The target is the CRISPR type III-B/RAMP module-associated protein Cmr5, from Pyramidobacter.

Target sequence: MLTNGQKMARAAFTAVKKVCAGGKYEDYKRFALSFPCLIHSCGLVQAATFADAKGQTKYLEGLQEVLQNVETGCSDDLVASAREADLKEYMRLSRRALEAAAWIKRCCESLDGAENGGPR

Starting minibinder: SKQEREIKKNAREAAKLNKKAAKDKIFNFTREYMKKLPDGYGENGSFVSDEELIFLKSMKKLWLKALQ

Co-folded model of the target and the binder:
């Protein structure tokens, strides 16, 4: 039986691999590396609105997919979910989104290590 | 009493509408402001400039106030 962390890690890896396969990974990675700090510093709805305003559609799709694996009732529209939440639900969603974003960042860093692992 | 319960119900509903209106104003302002700022990179090449970060932190404070 997978823990919530293991479910998030699997979903994050799947989301990142989709972007790698489709191209334009460098822009996605740069954004993904910054996003956990953005949630922490500026709050969930602000970070998600920023991502949407900057056209980071593939990143938001991946984040929403990770959240759907562990969060009942999370829609495929994170911005809408964050806007509609009352205080209790907003704080809960914010913690889950920060965890999901952290896993996506770790997956990007792991792929960098594989690329940069060099010859053995 | 019935009248007191109805007044409390109406007050709760009005408070919900006020919170929603405040959140909608903050969200719309945030989105419109982000559209006006040029794309840029912050410290260490992050996707968020220093100006964007300062603005978003200010909007965080307003959002949390509106949730309460």
């Amino acid at each position: 039986m997978l823990t919530n962390g293991q479910k998030m890690a699997r979903a994050a890896f799947t989301a990142v691999k989709k972007v790698c396969a489709g191209g334009k990974y460098e822009d996605y990675k740069r954004f993904a590396l910054s996003f956990p700090c953005l949630i922490h510093s500026c709050g969930l709805v602000q970070a998600a609105t920023f991502a949407d305003a900057k056209g980071q559609t593939k990143y938001l799709e991946g984040l929403q997919e990770v959240l759907q694996n562990v969060e009942t009732g999370c829609s495929d529209d994170l911005v809408a979910s964050a806007r509609e939440a009352d205080l209790k639900e907003y704080m809960r969603l914010s913690r889950r989104a920060l965890e999901a974003a952290a896993w996506i960042k770790r997956c990007c860093e792991s792929l960098d290590g594989a690329e940069n692992g060099g010859p053995r | 009493s019935k009248q007191e319960r109805e007044i409390k119900k109406n007050a709760r509903e009005a408070a919900k509408l006020n919170k929603k209106a405040a959140k909608d104003k903050i969200f719309n302002f945030t989105r419109e402001y982000m559209k006006k700022l040029p794309d840029g990179y912050g410290e260490n090449g992050s996707f968020v400039s220093d100006e964007e970060l300062i603005f978003l932190k200010s909007m965080k404070k307003l959002w949390l106030k509106a949730l309460q």

Every structure and outcome here is computed rather than measured, with each design judged at its predicted interface.

## Mutant 1

We begin with L53F, M59I and L67E, and this mutant is predicted to bind far less tightly than the starting design, our current lead. All three changes sit in the binder's third helix. F53 reaches further across target C37, L38, S41 and C42, while I59 trades a backbone hydrogen bond to target Q46 for packing. E67 gains a hydrogen bond to the target's L87 backbone but gives up leucine's contacts with D86 and Y90. A carboxylate may suit that partly greasy, partly acidic patch poorly, though we cannot separate the changes.

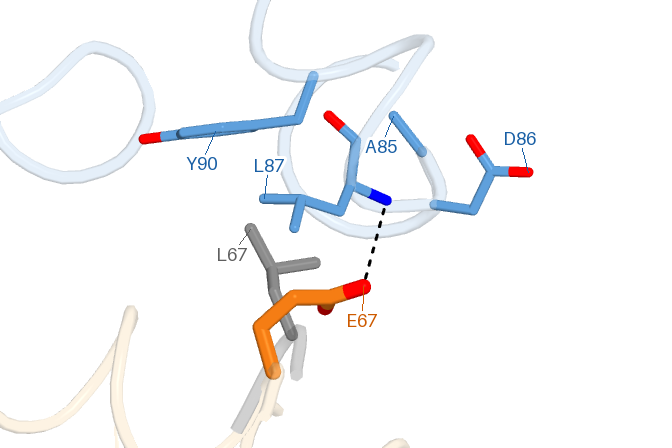
L67E beside target A85, D86, L87 and Y90, with the old side chain gray, the new one orange and target residues blue. Throughout, dashed lines are the polar contacts of just the one model drawn; the discussion ignores those that don't recur across predictions.

## Mutant 2

For F27I, D39W and L67I, the computed outcome is flat, and we keep the current lead. In the second helix, I27 still meets target V79 and R83, exchanging T49 for V45. I67 retains leucine's partners. The loop's W39 forfeits a salt bridge to target K54, but binder R31 gains one with target D52, so losses and gains may cancel.

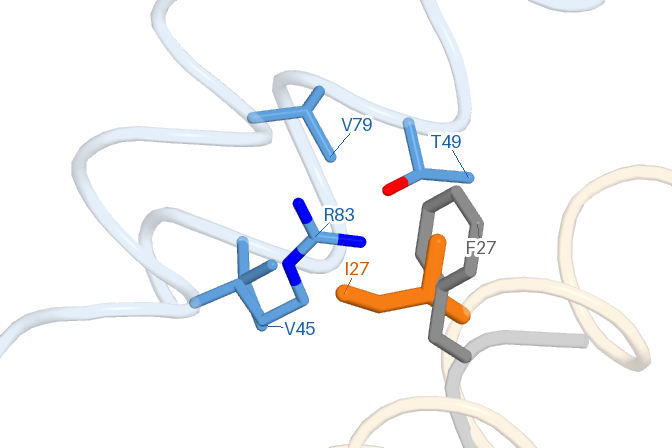
F27I among target V45, T49, V79 and R83.

## Mutant 3

Should the binder carry M34I, F47S and K60R, its predicted affinity rises, and this becomes the current lead. In the second helix, I34 keeps target F50 and adds A53. In the loop, F47 lay against target D27, R30 and F31; serine instead hydrogen-bonds to the backbone of R30 and F31, and through its own backbone to S34. In the third helix, R60 moves a hydrogen bond from the target's H40 backbone to that of S41 and adds contact with Q46. A small polar side chain plausibly lets the loop nestle closer, but the credit belongs to the set.

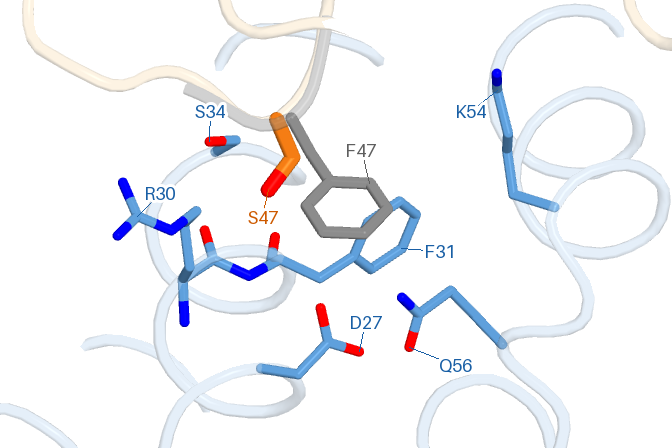
F47S near target D27, R30, F31 and S34.

## Mutant 4

Provided F27L, R31E and Q68Y are present, the binder's hold is expected to loosen sharply, so the current lead stays. The binder shifts, and none of the new residues keeps a stable contact. F27 had rested on target T49, V79 and R83, while the terminal Q68 only grazed target L87. Binder R31 had paired with target D52, so reversing its charge may turn attraction into repulsion.

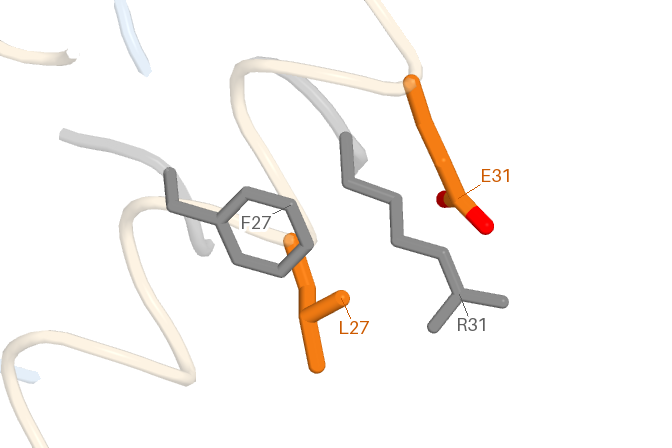
F27L and R31E, with the old binder overlaid on the new pose and no target residue near enough to draw.

## Mutant 5

With I34L, Y41D and S47D, the binder is predicted to rank below the current lead. L34 keeps its partners and adds target T49, but D41 loses tyrosine's contact with target R30. D47 makes a salt bridge to that arginine, yet surrenders serine's hydrogen bonds and sits close to the negative charge of target D27. The bridge may not repay those costs.

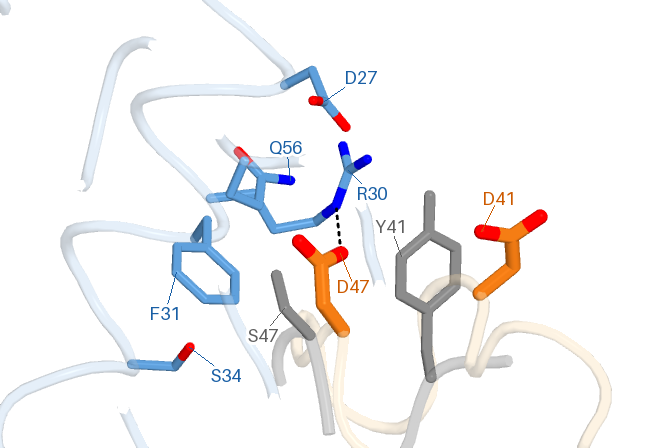
S47D and Y41D near target D27, R30, F31 and S34.

## Mutant 6

The D39E, L53K and L56W mutant binds far less tightly than the current lead in the prediction. It cannot be placed reliably, so we have only the old contacts: binder D39 paired with target K54, L53 skimmed target L38, S41 and C42, and L56 sat against target C42 and F50. Tryptophan may be too bulky there, and lysine may be unwelcome beside that largely nonpolar surface.

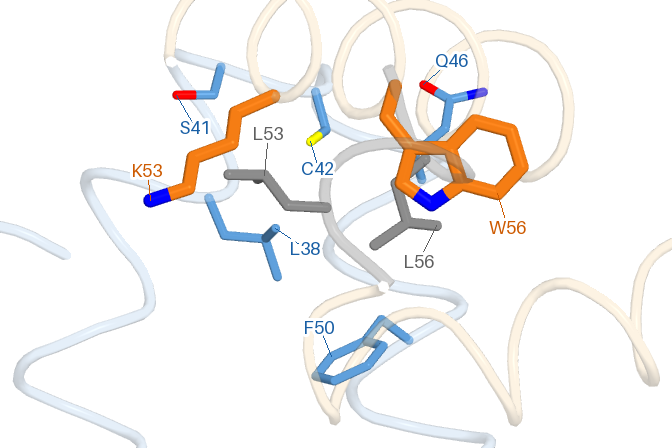
L56W and L53K laid onto the earlier pose, beside target L38, S41, C42, Q46 and F50.

## Mutant 7

For T30I, Y41M and L56Y, the computed outcome against the current lead is strongly negative. Again no dependable arrangement emerges. Binder T30 had touched target T49, and Y41 target R30. Another large aromatic in place of L56 strengthens our suspicion that room by target C42 and F50 is limited, without proving it.

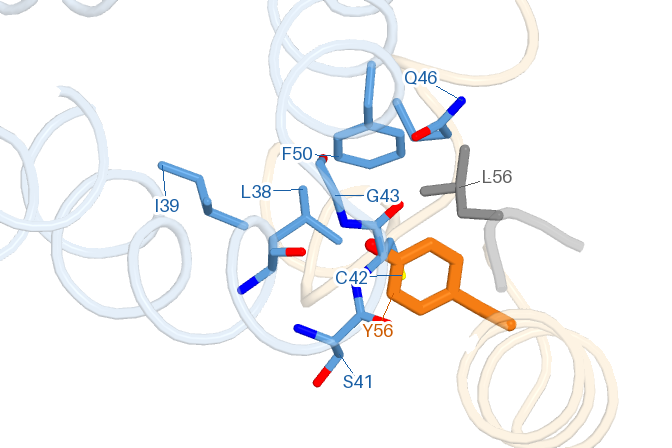
L56Y laid onto the earlier pose, near target L38, C42, Q46 and F50.

## Mutant 8

Should the binder carry R60W, W63S and L67S, its modelled affinity falls far below the current lead's. The binder moves on the target. W60 keeps arginine's packing but not its hydrogen bond. W63 had covered target V45, R83 and Y90, whereas serine merely brushes V45 and Q46, and S67 lets go of target L87 and Y90. Stripping so much nonpolar surface probably unseats this end of the third helix.

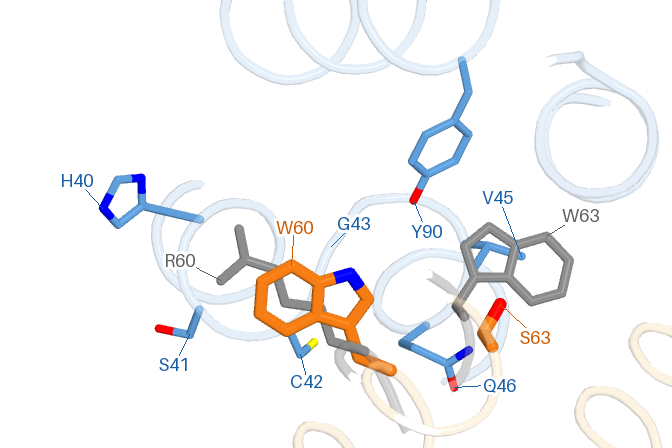
R60W and W63S beside target C42, G43, V45, Q46 and Y90.

## Mutant 9

Once R31K, Y41T and L67M are present, the predicted hold loosens greatly, and we keep the current lead. The binder sits differently, and these positions lose, respectively, the salt bridge to target D52, the contact with R30, and the packing against L87 and Y90. Two of the changes look conservative, and the contacts do not tell us what drives the move.

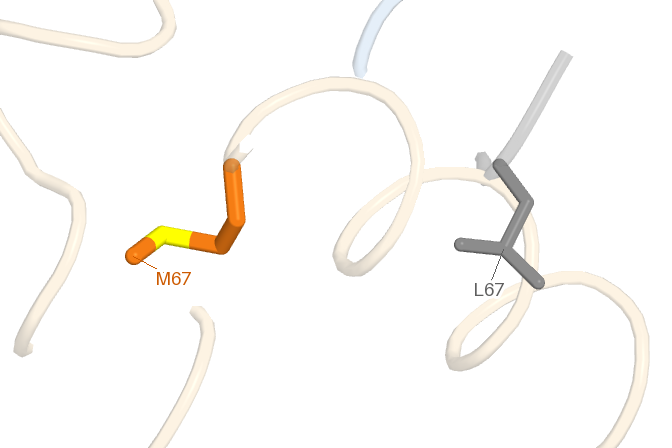
L67M, with the old binder overlaid on the new pose and no target residue within drawing range.

## Mutant 10

With L56E, K57H and L67T, the binder is expected to rank far below the current lead. Its placement is too uncertain to read new contacts. Binder K57 had only skimmed target S41 and C42, but both leucines covered nonpolar surface. Charged or polar replacements would likely pay to shed water there and gain little back.

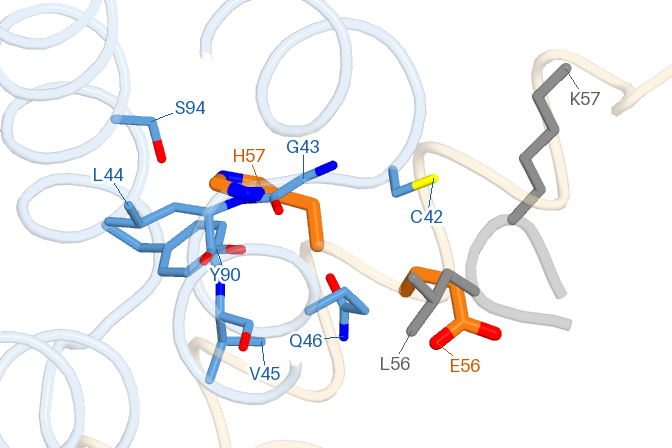
L56E and K57H laid onto the earlier pose, near target C42, G43, V45 and Q46.

## Mutant 11

The E52D, L56Y and L67V mutant is predicted to bind much less tightly than the current lead. In the third helix, E52 lay against target F50 and paired with K54; aspartate, perhaps too short, does neither. Y56 keeps target C42 but loses F50, and V67 keeps target L87 but loses Y90. The loop suffers too, including binder D39's salt bridge to target K54.

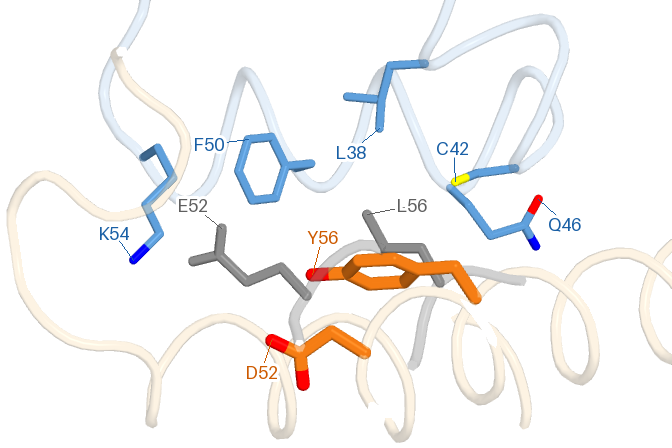
L56Y and E52D beside target L38, C42, Q46, F50 and K54.

## Mutant 12

For S46F, E52R and L53M, the computed outcome against the current lead is negative. The loop's F46 now covers target L38 and F50, and M53 meets target C42, where both predecessors made only glancing contact. But R52 loses target F50 and K54, and binder Y41 and S47 lose contacts with target R30. The added packing apparently cannot offset these losses, and a positive charge is an unlikely partner for the target's lysine.

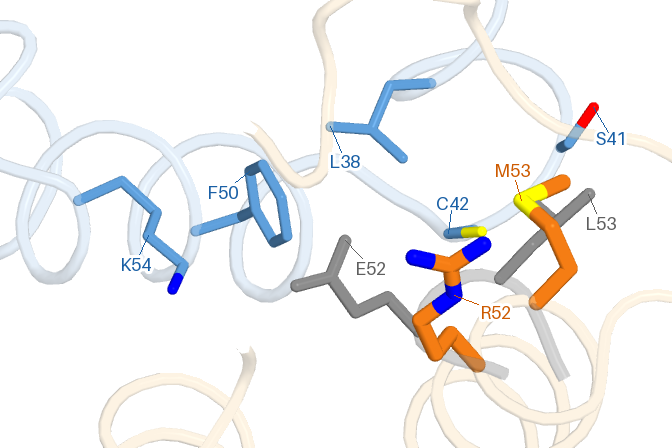
L53M and E52R near target L38, S41, C42, F50 and K54.

## Mutant 13

Should the binder carry N10I, F27Y and V48I, its predicted affinity rises, and we carry all three forward as the current lead. Position 10, in the first helix, has no lasting target contact before or after. Y27 keeps phenylalanine's place on target T49, V79 and R83, while the loop's I48 keeps target F50 but loses L38. Binder T30 also leaves target T49. These contacts do not explain the gain.

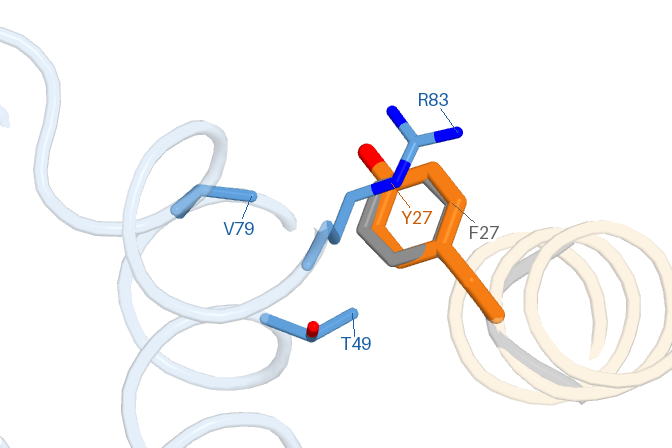
F27Y against target T49, V79 and R83.

## Mutant 14

Provided P38A, N44D and K65L are present, the modelled hold stays about the same, and the current lead stands. Loop position 38 still grazes target K54, and position 65 stays off the interface. D44 brings a like charge near target D27, perhaps offset by new contacts such as a backbone hydrogen bond from binder G45 to target Q56.

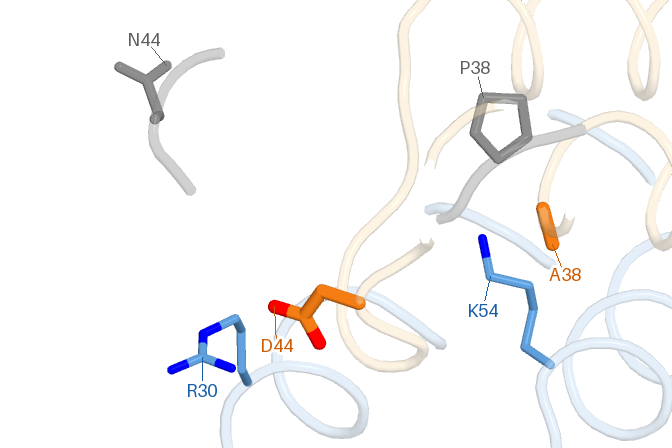
N44D and P38A, with the old binder overlaid on the new pose, near target R30 and K54.

## Mutant 15

With K2E, G40A and E43N, the binder is predicted to rank alongside the current lead, which we retain. Position 2 lies in the first helix and the others in the loop. None engages the target consistently in either form, which fits the flat result.

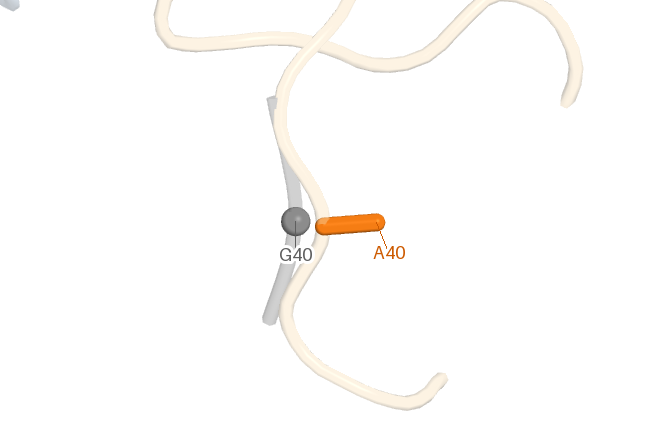
G40A, with no target residue close enough to show.

## Mutant 16

The K8E, A11E and S58A mutant is expected to bind about as tightly as the current lead, so we leave these changes behind. Neither the two first-helix positions nor position 58 in the third helix holds a target contact, before or after. The added negative charge is probably too remote to matter.

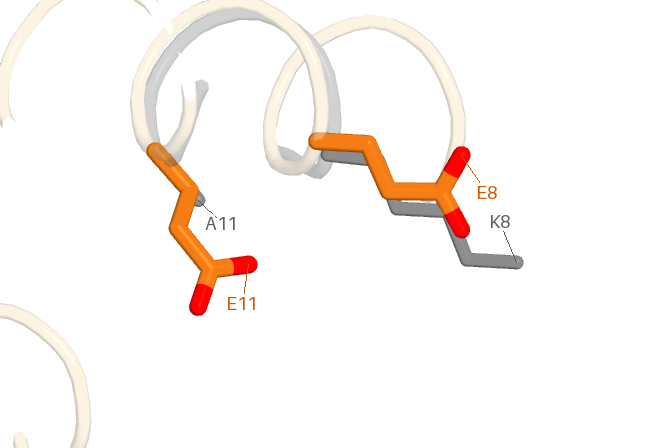
K8E and A11E, with no target residue near enough to appear.

## What Cmr5 asks of a binder

The best design overall is mutant 13, predicted to bind far better than the start, with a confidently modelled interface. It carries N10I, F27Y, M34I, F47S, V48I and K60R.

Its sequence: SKQEREIKKIAREAAKLNKKAAKDKIYNFTREYIKKLPDGYGENGSSISDEELIFLKSMRKLWLKALQ

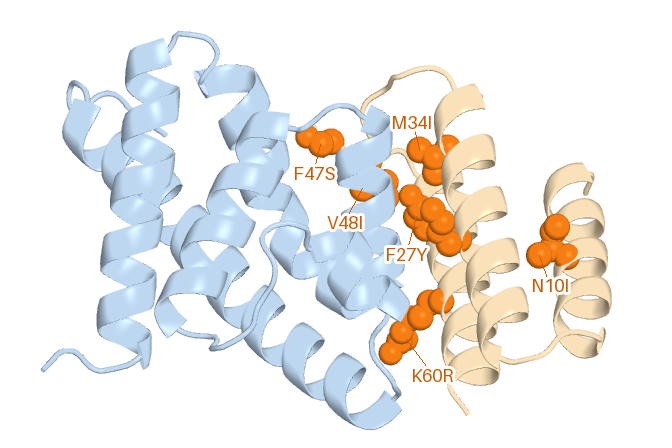
The whole final complex, with the target pale blue, the binder pale orange and side chains that differ from the start as orange spheres.

The predictions favor an interface built from the binder's second helix, third helix and connecting loop. Because the changes always come in groups, each single-position preference is an inference.

On the second helix, they favor an aromatic at 27 against target T49, V79 and R83, although isoleucine appears tolerable, and a nonpolar residue at 34 against target F50 and A53. On the third, they favor L56 on target C42 and F50, a long side chain such as R60 across target C42, G43 and Q46, and W63 with leucine or isoleucine at 67 around target Y90.

Polar contacts frame this packing. The predictions favor a small hydrogen-bonding S47 by the backbone of target R30 and F31, Y41 against target R30, E52 reaching target K54, and arginine kept at binder position 31. Binder D39 also pairs with target K54 but seems more dispensable. Binder K23 and D24, never varied, engage target R83.

The predictions count against sets that put a bulky aromatic or a charge at binder position 56, make 63 or 67 polar, shorten or reverse the acid at 52, or replace R31 or Y41. Positions away from the target, including those tried in the first helix, appear to leave us the most freedom.